Nanobody design against a Mesorhizobium barstar domain protein

The target is a barstar (barnase inhibitor) domain-containing protein from Mesorhizobium.

Target sequence: MQHRLVRVDCSQINDTADLHDRFAQTFGFPAFYGRNWDAWIDCMSHLDEPGAGLSAIHVEEGGIVVIHLSEAEALKRRRPDLLAALCESAAFVNWRRIEAGAAAILSLSFAA

Starting nanobody, numbered sequentially along the chain: EVQLVESGGGLVQAGGSLRLSCVASGINANLYYMAWYRQPPGNERDWVATIILDSTDYADSVKGRFTVSRDNAKNTLYLQMNSLEPEDTATYYCWDIDLEIWGQGTLVTVSS

Folding the sequences together gives this model.
Amino acid sequence: MQHRLVRVDCSQINDTADLHDRFAQTFGFPAFYGRNWDAWIDCMSHLDEPGAGLSAIHVEEGGIVVIHLSEAEALKRRRPDLLAALCESAAFVNWRRIEAGAAAILSLSFAA
Amino acid sequence: EVQLVESGGGLVQAGGSLRLSCVASGINANLYYMAWYRQPPGNERDWVATIILDSTDYADSVKGRFTVSRDNAKNTLYLQMNSLEPEDTATYYCWDIDLEIWGQGTLVTVSS
């Protein structure tokens, strides 16, 4: 099972727009990225499909992308709603894939 | 353009209950990334509860007493508040996490 670690520095995230900018830059989302949670879910659901053109970061089928969130405690204090939206959207990606007969693909790792 | 309108606030005695509503209107309105906040007199807005997709979470001060729920058919978010205490006195706001918009607020006053 492949694990790929991707670091996201939450200190650069103050609002929803920042969050989408950080993920689009880090994961290489396409220029038409809609900058909303539906678009985030679509892009993150296809990290094992390089041909979909929805990211530059990939894993093999059955692999896991570990999103390491640094400075997450500070984000939780200033925007607990935004951190919650991120966590629940990641879980939704995994469950939508499982319900469609695919494997889960995301894991979250937190650091202060 | 999406608008959020809260209602259901009022004066209630300690120990009583109230149900707040937040009606969302507009073409892109949906209620999957929502939160309730409150602003006590002379204080900053405090987080109360989130409902993100099918997951709910609550501030410690209201856990077990408040329940957030969603009625998609009515495009309405609810906050059921039970066992109200004087420190629950505040203006209550719904917040759309994805669109980053506030409602106008509804005042809740809890008397002894």

Nothing here is measured in a lab, and both the structures and the effect of each swap come from computer prediction.

Round 1 makes the swap L53V in the nanobody's CDR2, where L53 rests against E88 and F92 on a target helix. Predicted affinity decreases sharply, and the model can no longer place the nanobody reliably. Valine is just as nonpolar but shorter, so it may fail to reach F92.

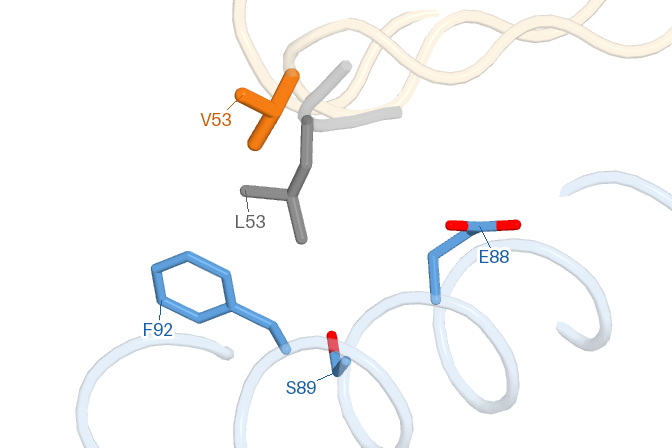
L53V beside target E88, S89 and F92, with the old side chain in gray, the new one in orange and target residues in blue. Only one of the repeated predictions is pictured each time, with dashes for its possible hydrogen bonds; the discussion ignores those that don't recur across predictions.

Round 2 replaces the same leucine with glutamine, L53Q. Predicted affinity decreases. Q53 reaches target F92 but leaves E88. Nanobody Y33 gives up target A85 and S89 for a hydrogen bond to D38, while framework Y37 and W47 meet target D81 and P80. Glutamine probably has enough length, but its polar amide is a poorer partner for an aromatic ring.

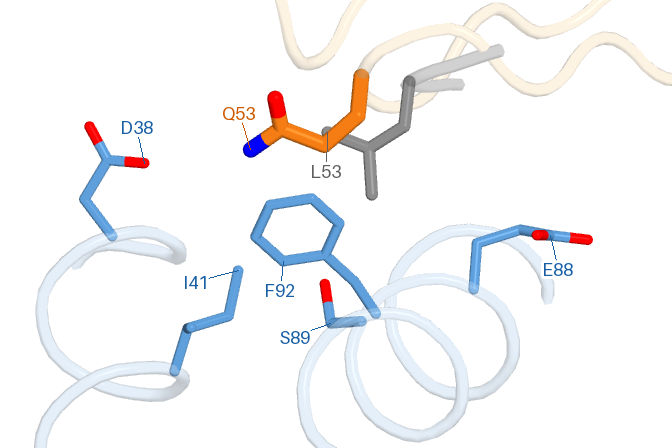
L53Q near target D38, I41, E88, S89 and F92.

Round 3 pairs L53G with E100D. L53 lies against target E88 and F92. E100, in CDR3, touches and hydrogen-bonds to target T16, forms a salt bridge with R79 and sits near the like charge of D15. There is a large decrease in predicted affinity, with no dependable binding mode. Glycine removes a side chain and aspartate shortens one, and either could be responsible.

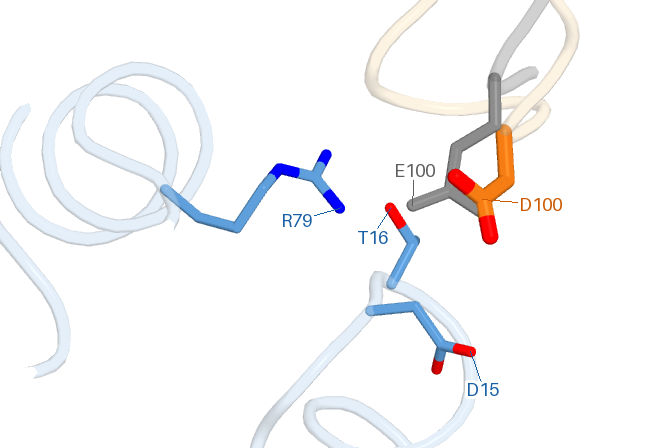
E100D with target D15, T16 and R79.

Round 4 changes neighbors in CDR3 with I97R and D98N. I97 touches target D81 and hydrogen-bonds through its backbone to T16, while D98 leans on target W37. Predicted affinity decreases steeply, leaving the placement uncertain. A long, charged arginine may not fit where isoleucine sits, though the lost charge at 98 could also matter.

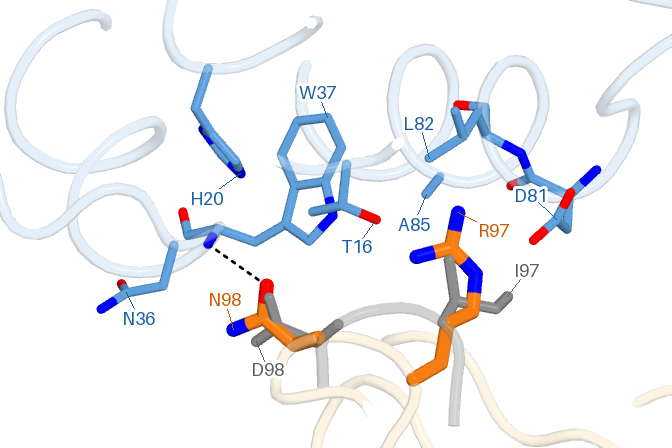
I97R and D98N among target T16, N36, W37, D81 and A85.

Round 5 combines Y33I and D98E. Y33, in CDR1, lies against target W37 and A85 and hydrogen-bonds to S89, and D98 also touches W37. The pair greatly decreases predicted affinity, and no convincing complex emerges. Both swaps alter what meets the tryptophan, by removing a flat ring and lengthening an acid, so their effects cannot be separated.

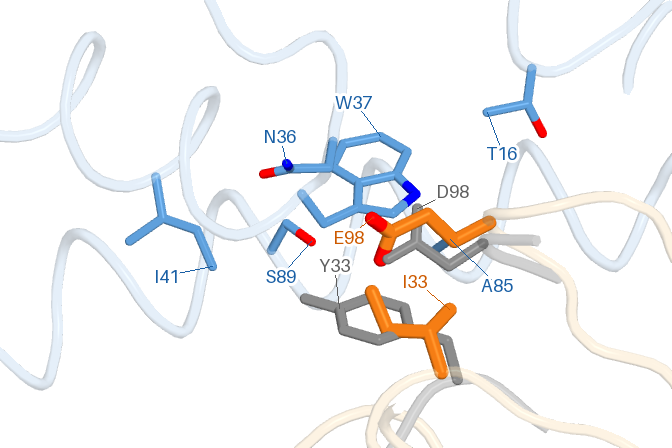
Y33I and D98E around target W37, A85 and S89.

Round 6 tries L53F, again at the leucine touching target E88 and F92. Predicted affinity increases, and this variant replaces the start as the working design. F53 contacts F92 but not E88. Nanobody Y37 and W47 settle against target D81 and P80, D98 gains a hydrogen bond to the backbone of target W37, and the salt bridge from E100 to R79 disappears. A larger aromatic side chain likely covers F92 better than leucine does.

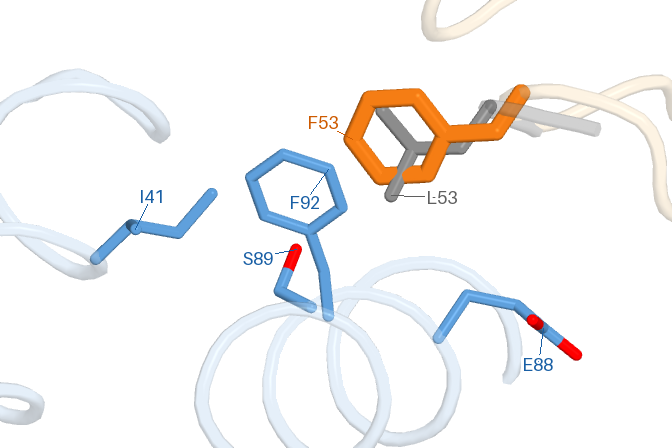
L53F next to target I41, E88, S89 and F92.

Round 7 introduces N28G and I52V. N28, in CDR1, has no lasting contact with the target, whereas I52, in CDR2, sits against target A84, A85 and E88. Predicted affinity increases, so both swaps join the working design. V52 keeps the same partners, G28 stays clear of the target, and F53 now touches E88 as well. The smaller valine may let CDR2 sit closer to the helix, or glycine may relax CDR1.

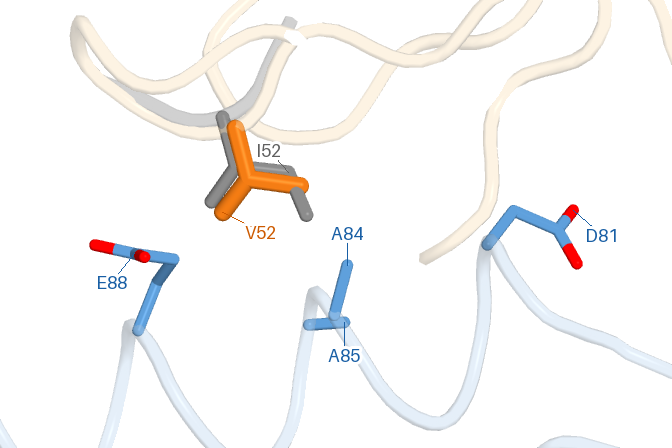
I52V facing target D81, A84, A85 and E88.

Round 8 tests F53N, replacing the ring that lies on target E88 and F92. A large decrease in predicted affinity follows, and the model finds no trustworthy arrangement. Asparagine is both short and polar, combining the apparent drawbacks of valine and glutamine here.

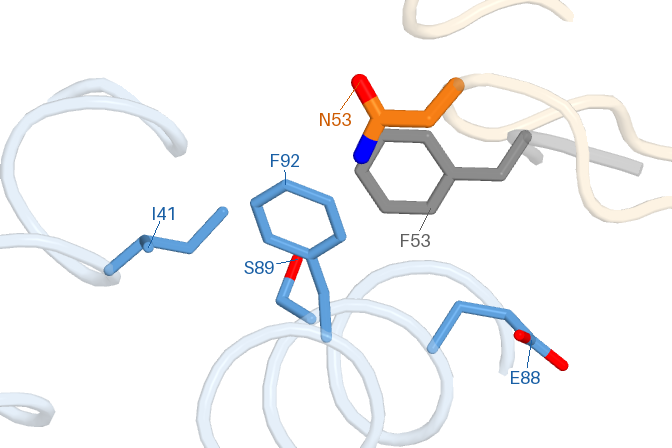
F53N alongside target I41, E88, S89 and F92.

Round 9 makes T50I and D98M. T50, in CDR2, touches target D81. D98 touches target N36 and W37 and hydrogen-bonds to the latter's backbone. Predicted affinity decreases substantially. The nanobody shifts on the target: I50 meets P80 and D81, while M98 loses the hydrogen bond and stretches across W37, A85 and E88. Y33 leaves W37, A85 and S89 for E88. Methionine may crowd the tyrosine out of its site, although T50I could contribute to the shift.

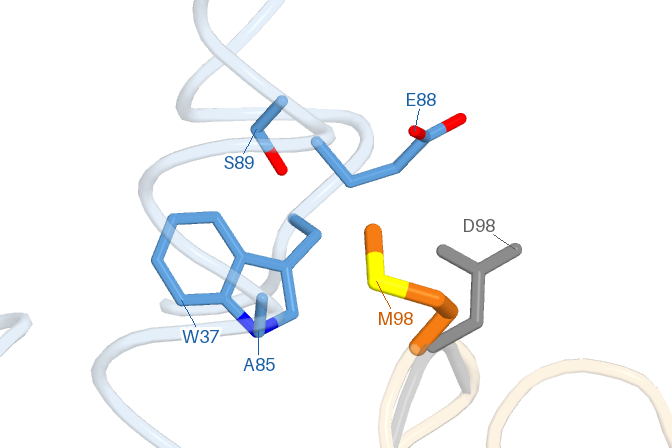
D98M with target W37, A85, E88 and S89, the old binder overlaid on the new pose.

Round 10 removes a hydroxyl with Y33F, at the tyrosine that contacts target W37 and A85 and hydrogen-bonds to S89. Predicted affinity is essentially unchanged, and the working design keeps tyrosine. F33 still lies against W37 and A85 without the hydrogen bond, which suggests that the ring does most of the work.

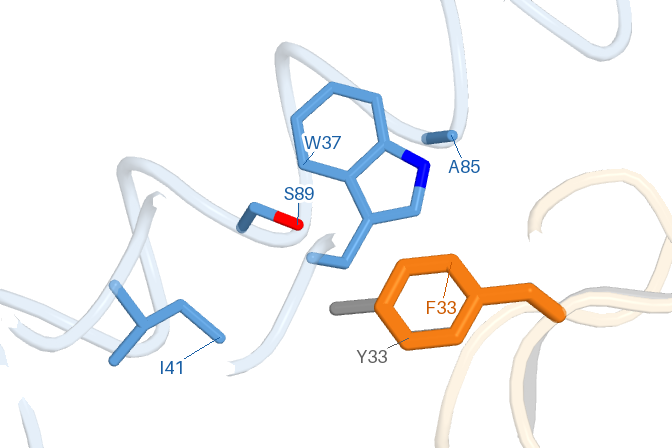
Y33F beside target W37, I41, A85 and S89.

Round 11 joins Y33Q to E100D. Y33 contacts target W37, A85 and S89, and E100 hydrogen-bonds to target T16 near D15. Predicted affinity decreases heavily, and the binding geometry becomes unclear. Loss of the ring is a plausible cause, but E100D also appears in the large decrease of round 3 and may share the blame.

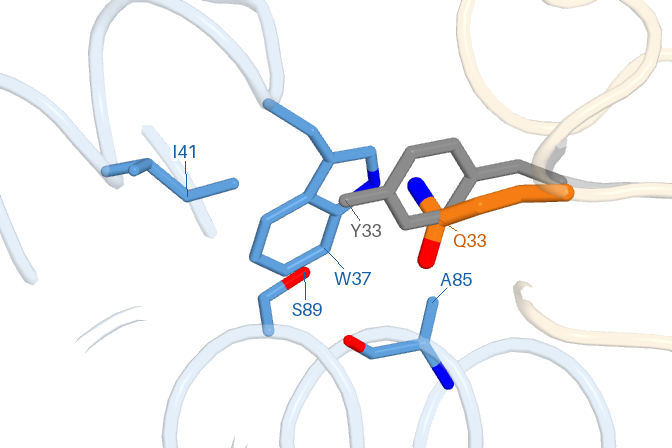
Y33Q near target W37, A85 and S89, with the variant superimposed on the earlier design's pose.

Round 12 applies F53L and D57G in CDR2. F53 rests on target E88 and F92, while D57 only grazes target K76. The result is a decrease in predicted affinity. L53 keeps F92 but loses E88, V52 loses A84, and G57 makes no persistent contact. The salt bridge between E100 and target R79 returns without making up the difference. This agrees with the preference for phenylalanine in round 6, though D57G may play a part.

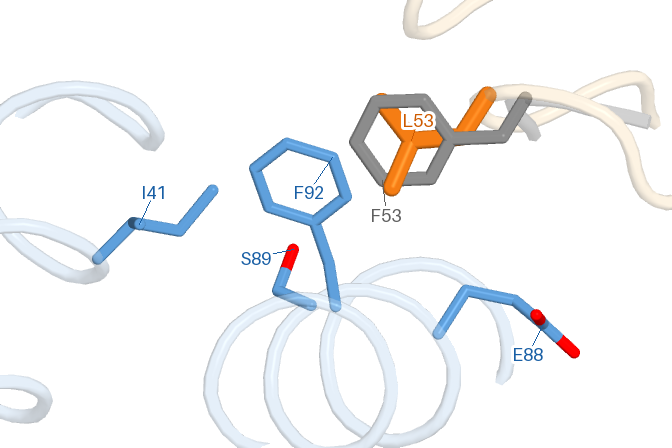
F53L with target I41, E88, S89 and F92.

Round 13 makes E100S alone, at the glutamate that touches and hydrogen-bonds to target T16 close to D15. Predicted affinity decreases. S100 only brushes T16, and the hydrogen bonds are gone. Reaching T16 appears to be worth more than relieving any repulsion from D15.

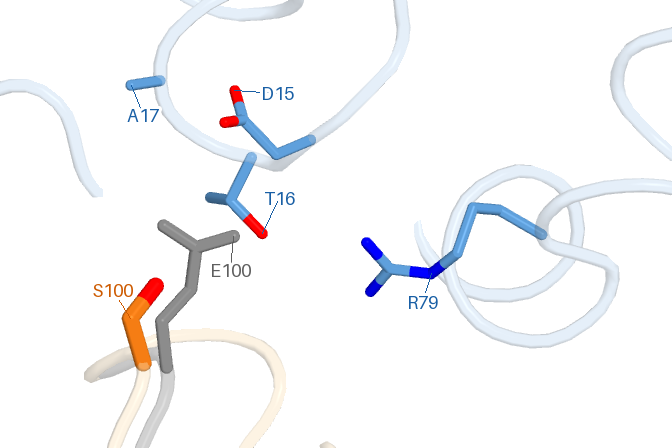
E100S near target D15, T16, A17 and R79.

Round 14 combines Y33D, at the ring contacting target W37, A85 and S89, with F53A, at the ring contacting target E88 and F92. Predicted affinity decreases drastically, and the model cannot settle on a complex. Removing both rings probably strips away much of the nonpolar contact, and aspartate also brings a charge to a largely hydrophobic patch.

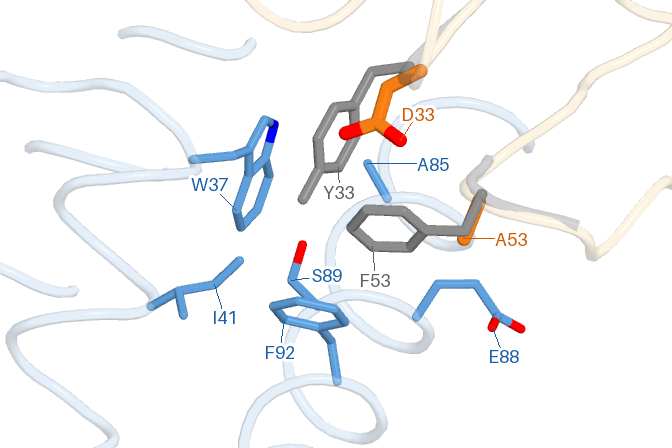
Y33D and F53A by target W37, A85, E88, S89 and F92, with the variant overlaid on the earlier design's pose.

Round 15 tries Y33L and E100L, replacing the tyrosine on target W37, A85 and S89 and the glutamate bonded to target T16. Together they cause a large decrease in predicted affinity, with no reliable placement. Leucine offers neither a flat ring at 33 nor side-chain hydrogen bonds at 100, and both losses may count.

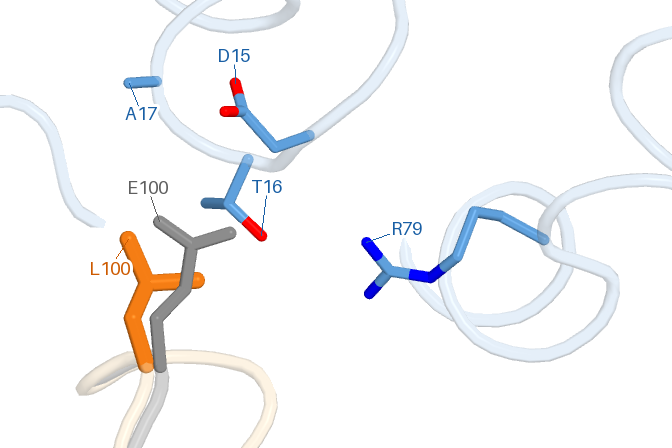
E100L beside target D15, T16 and R79, with the variant superimposed on the earlier design's pose.

Round 16 makes Y32N in CDR1 and L99K in CDR3, where neither original residue consistently touches the target. Predicted affinity increases, and both swaps enter the working design. N32 and K99 also stay out of contact, and the only new interaction is nanobody W47 against target D81. The contacts do not really explain the gain, which may come indirectly from loop shape or overall charge.

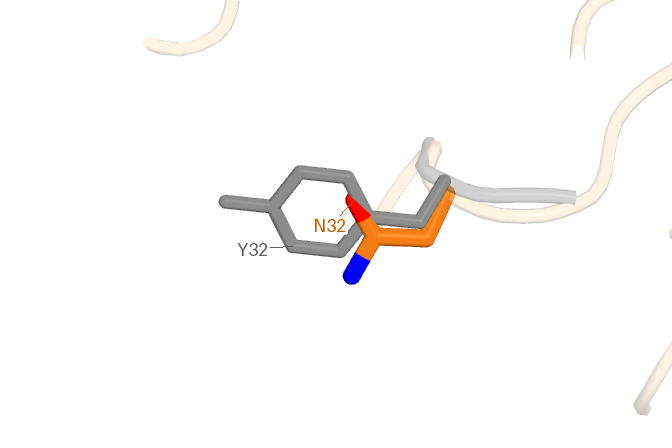
Y32N, with no target residue close enough to be drawn.

The best design overall is the one from round 16, carrying N28G, Y32N, I52V, L53F and L99K. Its predicted affinity is far higher than that of the start, and its interface is modelled with confidence.

Final sequence: EVQLVESGGGLVQAGGSLRLSCVASGIGANLNYMAWYRQPPGNERDWVATIVFDSTDYADSVKGRFTVSRDNAKNTLYLQMNSLEPEDTATYYCWDIDKEIWGQGTLVTVSS

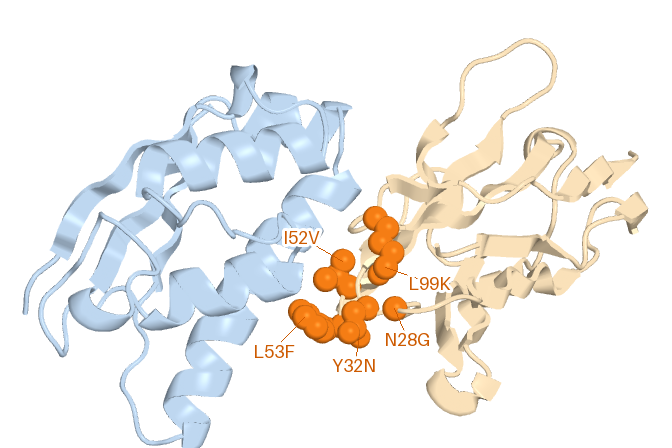
The whole final complex, with the target in pale blue, the nanobody in pale orange and side chains that differ from the start as orange spheres.

Against this target, the predictions favor aromatic rings at nanobody positions 33 and 53. Position 53 covers target F92 and E88, where phenylalanine does best, leucine is workable, glutamine is poorer, and short side chains are best avoided. Position 33 meets target W37 and A85 and accepts tyrosine or phenylalanine. Every nonaromatic replacement there fares badly, although each comes with another swap. A compact nonpolar residue such as valine at 52 fits over target A84 and A85.

The predictions also favor keeping I97, D98 and E100 in CDR3. Glutamate at 100 reaches target T16 where serine hardly does, and its salt bridge to R79 seems dispensable. I97 against target D81 and L82 and D98 against target W37 are changed only in paired swaps, all with large predicted losses. The remaining contacts are untested individually: S55 hydrogen-bonds to target E88, and nanobody Y37, W47, T50 and W95 gather around target D81. Positions 28, 32 and 99, which lie off the interface, appear to offer more room for change.